# A nanobody against a Bacteroidota dephospho-CoA kinase

Target, dephospho-CoA kinase: MKKANTQPIIIGLTGGIGSGKSTVAEVFDVLKIPVFNSDIEAKQLYSHPKIKQQIIKLFGNVYNQQNQLDKKALANIVFNNDEKLKQLNNIIHPAVKTLFEAWVNKNNQTPILIKEAAILIESGAAKQVDKIIVVTAPEKERIKRVMQRDNISEKEVIARMLKQLPEEKLITHADFIIKNDNQHLVIPQILDIVKKLNNTLIT

Starting nanobody: QVQLVESGGGLVQAGGSLRLSCAASGFTISTGEMYWYRQAPGKEREWVAAIIAELDIIEYADSVKGRFTISRDNAKNTVYLQMNSLKPEDTAVYYCYVSTRGQYWGQGTQVTVSA

The predicted pose of the binder on its target:
Amino acid sequence: MKKANTQPIIIGLTGGIGSGKSTVAEVFDVLKIPVFNSDIEAKQLYSHPKIKQQIIKLFGNVYNQQNQLDKKALANIVFNNDEKLKQLNNIIHPAVKTLFEAWVNKNNQTPILIKEAAILIESGAAKQVDKIIVVTAPEKERIKRVMQRDNISEKEVIARMLKQLPEEKLITHADFIIKNDNQHLVIPQILDIVKKLNNTLIT
Amino acid sequence: QVQLVESGGGLVQAGGSLRLSCAASGFTISTGEMYWYRQAPGKEREWVAAIIAELDIIEYADSVKGRFTISRDNAKNTVYLQMNSLKPEDTAVYYCYVSTRGQYWGQGTQVTVSA
């Protein structure tokens, strides 16, 4: 019997709000490269019975009768309360990490896996990946996209952008950059990255 | 050091049942993650079922949902795979797997389902 197979190469996929990170993730899915969406998985965890019980224990009942989180209630509890926010993160972050590790182990025969996260670098989750892709777009386009998507003002978009690392800072962490600016085709850039990653696996 | 020993494989007719066991040492299943994989002749190993004990999560591959049930006995540090309504396509070597400070596979147990 041959020795156990090598672990997959984990690629982090991130980008500032409005950059089009999710569009890039969709292309990877079409290419049959599995993608773990940290943001979706974290949201779904709030409905998980063990997570819900821990949250209710610490914060009181912030759920409705349909098992849906009252996001405003929870946000108000952790607003300007660093200790409460730390308690929430100590529930959610380890659970997301556990789900990610399990997901990798379910796909341990697949050579390349993608971890998609909006705050990959800011959260420290970049420690869990081997290479980083940063999706970029001009600030004006990013703002327009978010205003249209979320039906919010430019001022609100800028406030959200200020809570993230600036795009130029994200780029300093990137092994690969994808420009999503309506002047560069996204798919050829993704295919070039996949080719480079496959060459790394051969060696 | 982690060791995993599978047992319970054998020959069974289509529609029949088998129960596989994976006894673990050097790893605690009550808080850990354990996986069943299988490998049919000439094919890649494929994931079958998982138990993520700390979160009380159980997952199955689509091909076995409703027919296979993963369970555990924490006192015996053992995970089980109950396989019902077996099909010839389920013929494979079944492995338990753990990733904890390394990747650990058992030796495997052969399951053969005759038409």
């Amino acid at each position: 019997m041959k020795k156990a197979n090598t672990q997959p190469i984990i690629i982090g996929l991130t980008g500032g709000i409005g950059s089009g990170k999710s569009t890039v993730a969709e292309v990877f899915d079409v290419l049959k490269i599995p993608v773990f969406n940290s943001d979706i998985e974290a949201k779904q965890l709030y409905s998980h019975p063990k997570i819900k019980q821990q949250i209710i224990k610490l914060f009181g009942n912030v759920y409705n009768q349909q098992n849906q989180l009252d996001k405003k209630a929870l946000a108000n509890i952790v607003f300007n309360n660093d200790e409460k926010l730390k308690q929430l993160n100590n529930i959610i972050h380890p659970a997301v990490k556990t789900l990610f590790e399990a997901w990798v182990n379910k796909n341990n025969q697949t050579p390349i896996l993608i971890k998609e996260a909006a705050i990959l670098i800011e959260s420290g989750a970049a420690k869990q990946v081997d290479k980083i892709i940063v999706v970029t777009a001009p600030e004006k386009e990013r703002i327009k996209r978010v205003m249209q998507r979320d039906n919010i003002s430019e001022k609100e978009v800028i406030a959200r952008m200020l809570k993230q690392l600036p795009e130029e800072k994200l780029i300093t962490h990137a092994d690969f950059i994808i420009k999503n600016d309506n002047q560069h085709l996204v798919i050829p850039q993704i295919l070039d990255i996949v080719k480079k990653l496959n060459n790394t696996l051969i060696t | 050091q982690v060791q995993l020993v599978e047992s319970g494989g054998g020959l069974v007719q289509a529609g029949g049942s088998l129960r596989l066991s994976c006894a673990a040492s050097g790893f605690t299943i009550s808080t850990g993650e354990m996986y069943w994989y299988r490998q049919a002749p000439g094919k890649e190993r494929e994931w079958v079922a998982a138990i993520i004990a700390e979160l009380d999560i159980i997952e199955y591959a689509d091909s076995v949902k409703g027919r296979f049930t993963i369970s555990r006995d924490n006192a015996k540090n053992t995970v089980y795979l109950q396989m019902n309504s077996l099909k010839p396509e389920d013929t494979a070597v079944y492995y338990c797997y753990v990733s904890t400070r390394g990747q650990y596979w058992g030796q495997g147990t052969q399951v053969t389902v005759s038409a």

The site is largely helical, spanning target Ala95 to Asn107 plus Lys50, with Gln7, His48, Asn108 and Gln109 in loops. Numbering is sequential along each chain, not an antibody scheme. All structures and binding effects here are a model's estimates, not measurements.

Each step alters the parent, the best design so far, and its changes are kept only if the prediction improves.

## Step 1: T28S+S99N

Binder Thr28 in CDR1 makes no stable contact, and Ser99 in CDR3 only grazes target Gln7 and Asn105. In this model, T28S+S99N appears to improve binding, and the variant becomes the parent.

Ser28 remains uninvolved, while Asn99 hydrogen-bonds to target Asn105 and rests against it. The longer amide probably reaches a partner that serine could not, though neither change is tested alone.

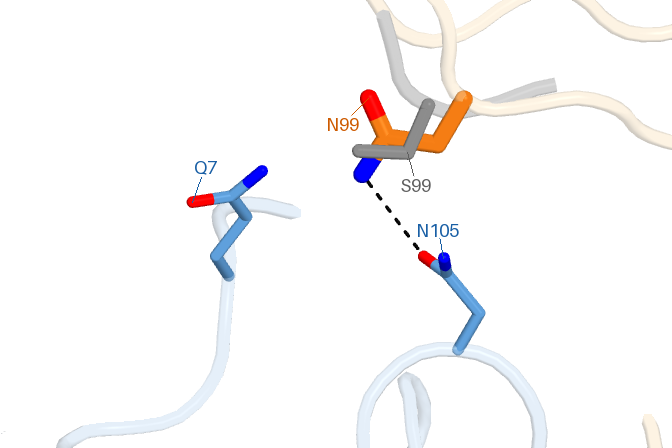
S99N beside target Gln7 and Asn105, with the old side chain gray, the new one orange and target residues blue. Throughout, dashed lines are the polar contacts of just the one model drawn; the discussion ignores those that don't recur across predictions.

## Step 2: Y35F+I52P

Binder Tyr35 in CDR1 hydrogen-bonds to target Asn105 and lies against it and Lys106; Ile52 in CDR2 touches target Ala102. The modeled changes appear to impair binding severely.

No reliable docking emerges. Phenylalanine lacks the bonding hydroxyl and proline may distort CDR2, so either could be responsible.

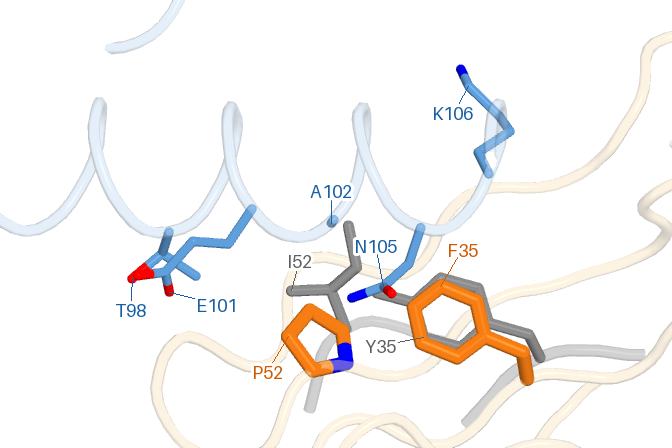
Y35F+I52P near target Ala102, Asn105 and Lys106.

## Step 3: M34L+E54K

Binder Met34 in CDR1 has no lasting target contact, and Glu54 in CDR2 brushes target Lys50 and Thr98. Predicted affinity increases relative to the parent, and both changes are carried forward.

Leu34 stays off the interface, while Lys54 settles against target Thr98. Its long aliphatic stem may suit the threonine methyl group, but an indirect contribution from Leu34 is also possible.

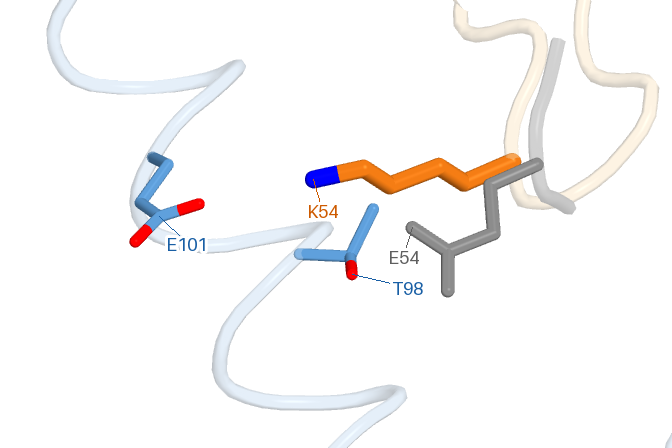
E54K near target Thr98 and Glu101.

## Step 4: L55F+I57Y

In CDR2, binder Leu55 nestles among target Ala95, Thr98 and Leu99, its backbone hydrogen-bonded to His48. Binder Ile57 leans on that histidine. With L55F+I57Y in place, the binder is predicted to fall far short of the parent.

It docks differently: Phe55 meets target Phe36, Glu41, Leu99 and Trp103, and Tyr57 meets Thr98, Leu99 and Ala102. The rings may be too bulky for the original arrangement.

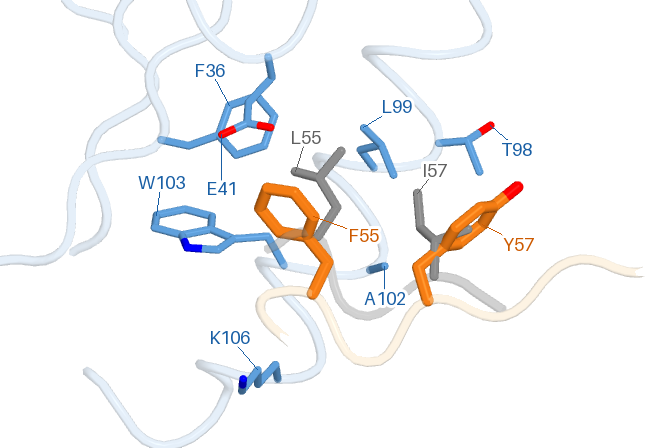
L55F+I57Y near target Phe36, Leu99, Ala102 and Trp103, with the old binder laid onto the new pose.

## Step 5: K54E+L55F

Binder Lys54 rests on target Thr98, and Leu55 covers Ala95, Thr98 and Leu99. The variant is expected to engage the target much less tightly than the parent.

Glu54 gains a backbone hydrogen bond to target Lys50 but leaves Thr98. Phe55 keeps the backbone bond to target His48 and touches His48, Ala95 and Thr98, but misses Leu99. Binder Ile57 loses His48, suggesting that the ring crowds its neighbor out, although the charge reversal may also matter.

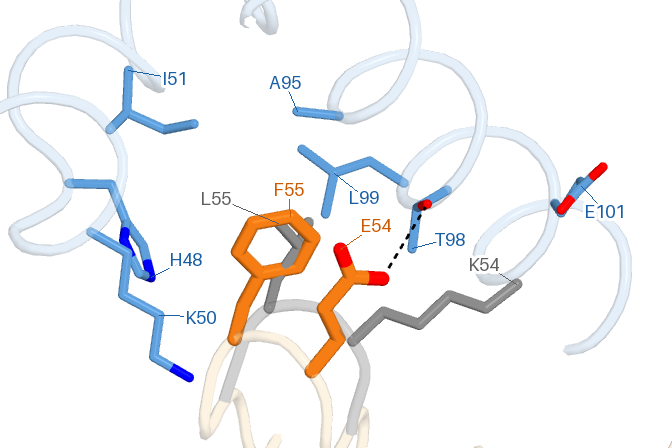
K54E+L55F near target His48, Lys50, Thr98 and Leu99.

## Step 6: Y35F+Y97R

Binder Tyr35 lies across target Ala102, Asn105 and Lys106, bonding to Asn105. Tyr97 in CDR3 packs against and hydrogen-bonds to target Asn105 and Asn108. Computationally, Y35F+Y97R strongly disfavors complex formation.

The model cannot place the binder with confidence. Both tyrosine partners of Asn105 are altered, and flexible arginine is probably a poor substitute for a ring.

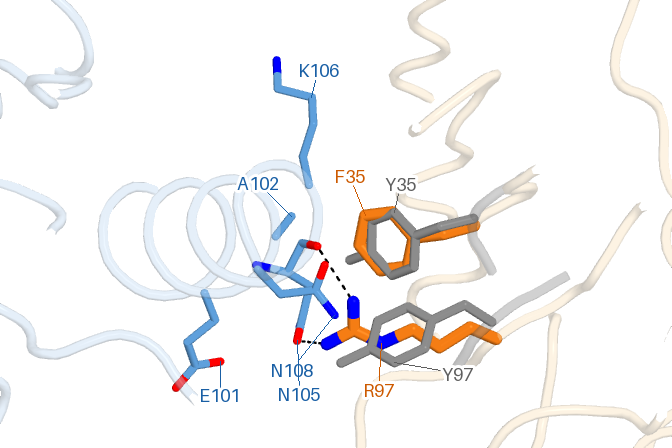
Y35F+Y97R near target Asn105, Lys106 and Asn108.

## Step 7: Y35H+I52F

Binder Tyr35 and Ile52 share target Ala102, with the tyrosine also bonding to Asn105. In this model, the changes appear to leave the binder far worse at binding.

Its position becomes uncertain. Histidine can hydrogen-bond but has a shorter reach than tyrosine, and phenylalanine may overfill the space above Ala102.

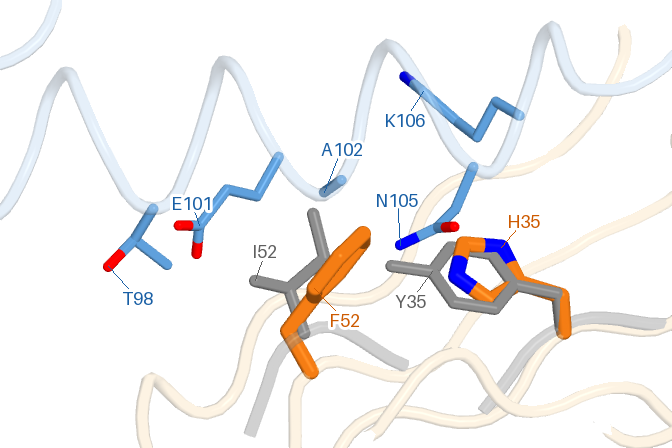
Y35H+I52F near target Ala102 and Asn105, with the variant laid onto the parent's pose.

## Step 8: K54Q+Y97S

Binder Lys54 touches target Thr98, while Tyr97 bridges target Asn105 and Asn108. What is modeled here appears to weaken binding sharply.

No dependable complex results. Serine retains a hydroxyl but is presumably too short to span the asparagines; the effect of Gln54 cannot be separated.

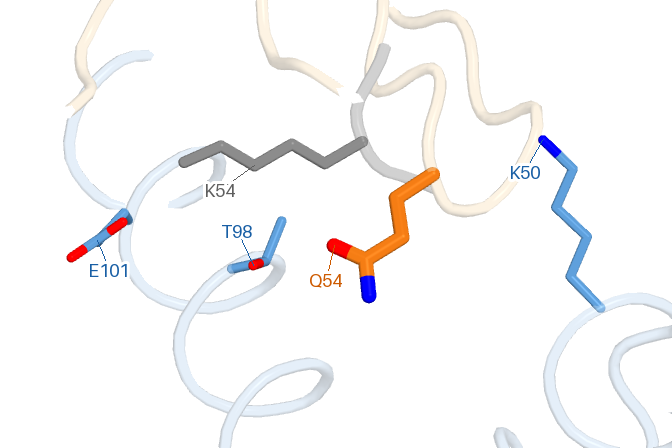
K54Q near target Lys50, Thr98 and Glu101.

## Step 9: L55T+Y97D

Binder Leu55 covers the patch around target Leu99, and Tyr97 bonds to target Asn105 and Asn108. Computed affinity drops steeply relative to the parent.

The docking is unresolved. Both replacements are smaller and more polar, which probably sacrifices packing at opposite ends of the site.

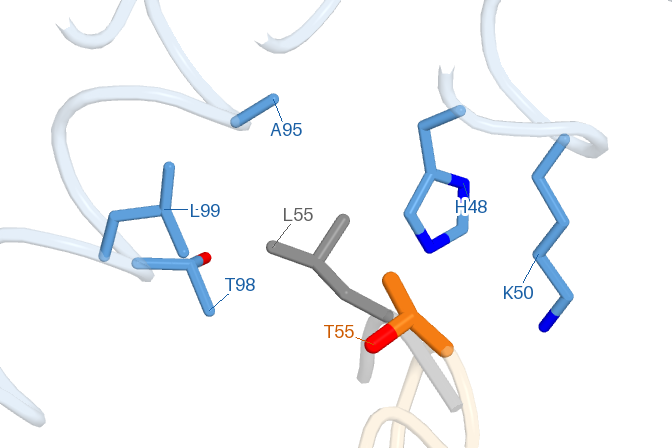
L55T near target Ala95, Thr98 and Leu99, with the variant laid onto the parent's pose.

## Step 10: Y35F+L55F

Binder Tyr35 bonds to target Asn105, and Leu55 sits against target Ala95, Thr98 and Leu99. With Y35F+L55F in place, the binder is predicted to underperform the parent badly.

The pose shifts, bringing Phe35 to target His48 and Pro49, and Phe55 to Phe36, Glu41, Leu99 and Trp103. These contacts evidently do not repay the loss of the original fit.

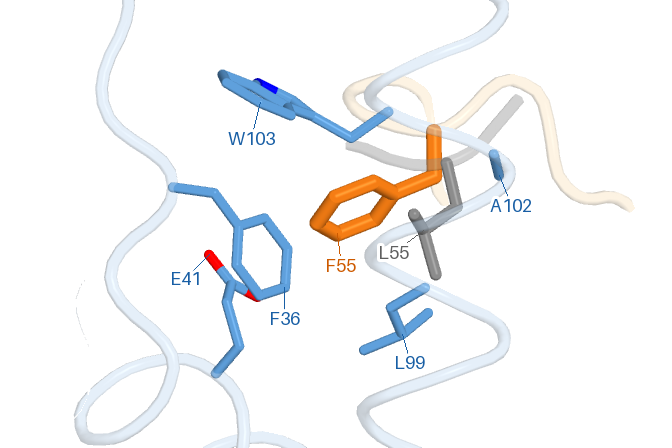
L55F near target Phe36, Glu41, Leu99 and Trp103, with the old binder laid onto the new pose.

## Step 11: K54N+L55H

Binder Lys54 and Leu55 both touch target Thr98, the leucine also reaching Ala95 and Leu99. The variant is expected to hold the target far less tightly than the parent.

No convincing placement is found. Asparagine shortens the stem at 54, and histidine offers a polar ring to a mostly nonpolar patch.

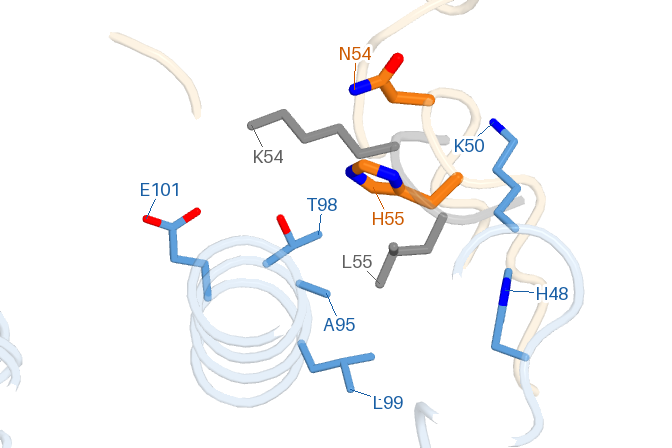
K54N+L55H near target Ala95, Thr98 and Leu99, with the variant laid onto the parent's pose.

## Step 12: L55F+D56G

Binder Leu55 rests by target Leu99, and its CDR2 neighbor Asp56 forms a salt bridge with target Lys50. The prediction is that L55F+D56G heavily disfavors the complex.

In an altered pose, Phe55 again meets target Phe36, Glu41, Leu99 and Trp103, while Gly56 has no lasting contact. Glycine gives up the charge pair and may loosen the loop.

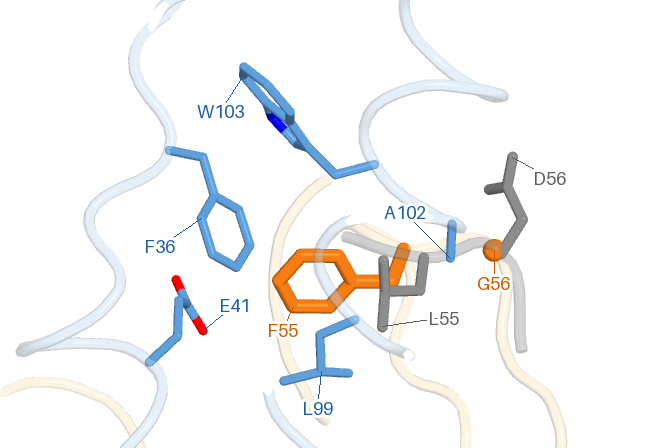
L55F+D56G near target Phe36, Leu99 and Trp103, with the old binder laid onto the new pose.

## Step 13: Y35W+I57T

Binder Tyr35 spans target Ala102, Asn105 and Lys106, and Ile57 contacts target His48. In this model, the changes appear to make a much poorer binder.

The complex is ill defined. Tryptophan is wider and holds its hydrogen-bond donor elsewhere, while threonine offers His48 less nonpolar surface.

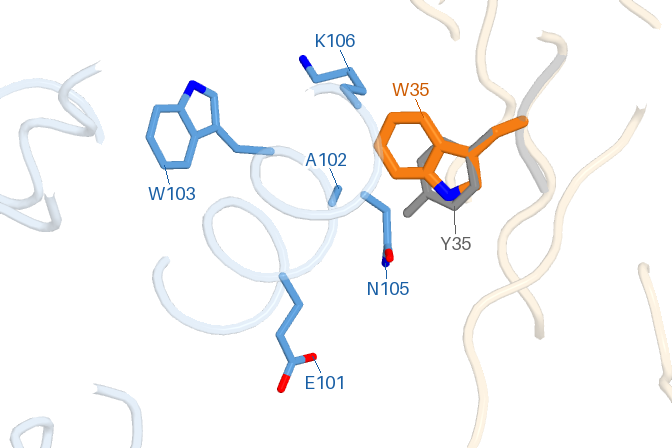
Y35W near target Ala102, Asn105 and Lys106, with the variant laid onto the parent's pose.

## Step 14: L55F+N99L

Binder Leu55 occupies the patch by target Ala95, and binder Asn99 hydrogen-bonds to target Asn105. The modeled pair appears to damage binding greatly.

No trustworthy pose remains. Leucine approximates asparagine's shape without its bonding amide, which may compound a poor fit of Phe55.

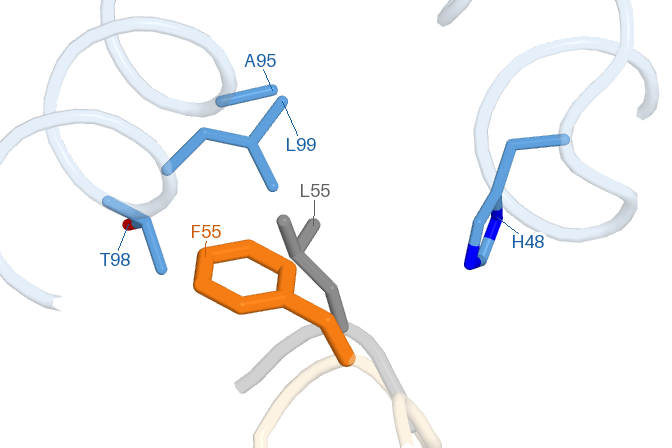
L55F near target His48, Ala95, Thr98 and Leu99, with the variant laid onto the parent's pose.

## Step 15: L55F+I57V

Binder Leu55 and Ile57 both engage target His48, through a backbone bond and packing respectively. Predicted affinity falls far below the parent's.

The model settles on no clear arrangement. Trimming position 57 apparently does not compensate for a ring at 55.

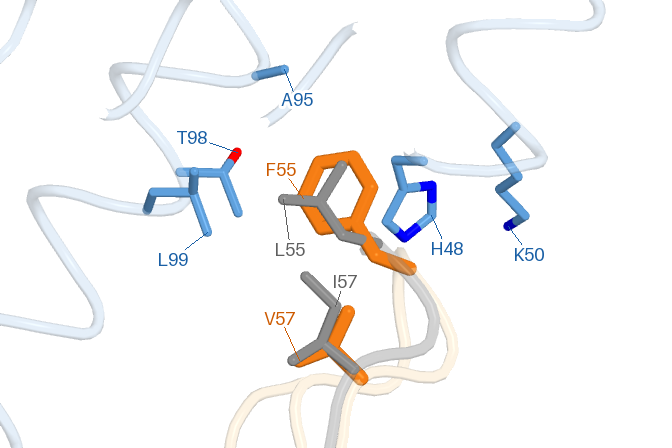
L55F+I57V near target His48, Thr98 and Leu99, with the variant laid onto the parent's pose.

## Step 16: Y35R+D56M

Binder Tyr35 bonds to target Asn105 beside Lys106, and Asp56 pairs with target Lys50. With Y35R+D56M in place, the binder is expected to trail the parent by a wide margin.

Its placement is unreliable. Arginine may be repelled by Lys106, and neutral methionine cannot form the salt bridge.

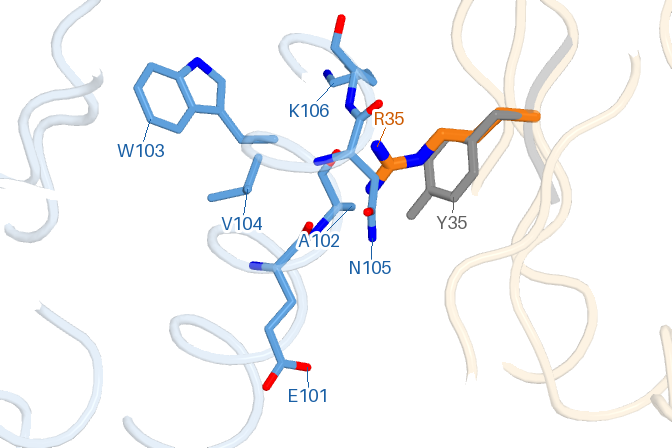
Y35R near target Ala102, Asn105 and Lys106, with the variant laid onto the parent's pose.

## The final design

The best design comes from step 3 and carries T28S+M34L+E54K+S99N. It is predicted to bind far better than the starting nanobody, with moderate confidence in its interface.

Final nanobody: QVQLVESGGGLVQAGGSLRLSCAASGFSISTGELYWYRQAPGKEREWVAAIIAKLDIIEYADSVKGRFTISRDNAKNTVYLQMNSLKPEDTAVYYCYVNTRGQYWGQGTQVTVSA

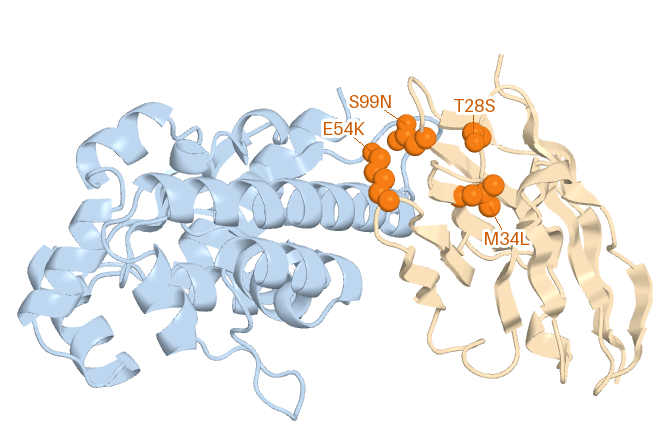
The final complex, with the target pale blue, the binder pale orange and side chains that differ from the start as orange spheres.

## What this target wants

The predictions favor hydrogen-bonding side chains around target Asn105 and Asn108: binder Tyr35, Tyr97 and Asn99, with the tyrosines also supplying flat packing surfaces. The untested framework supports this region, with binder Tyr37 bonding to the target backbone and Asn108, Trp105 against Asn108, Trp47 against Lys106 and Arg45 against Gln109.

In CDR2 they favor aliphatic packing: binder Ile52 on target Ala102, the stem of Lys54 on Thr98, Leu55 among Ala95, Thr98 and Leu99, and Ile57 on His48. Acidic binder residues Asp56 and Glu59 complement target Lys50 and Lys106.

They argue against replacing Tyr35 or Tyr97, putting a ring or polar group at 55, or removing the charge at 56. Because all changes come in pairs, the repeated losses at 35, 55 and 97 are firmer guidance than any single substitution.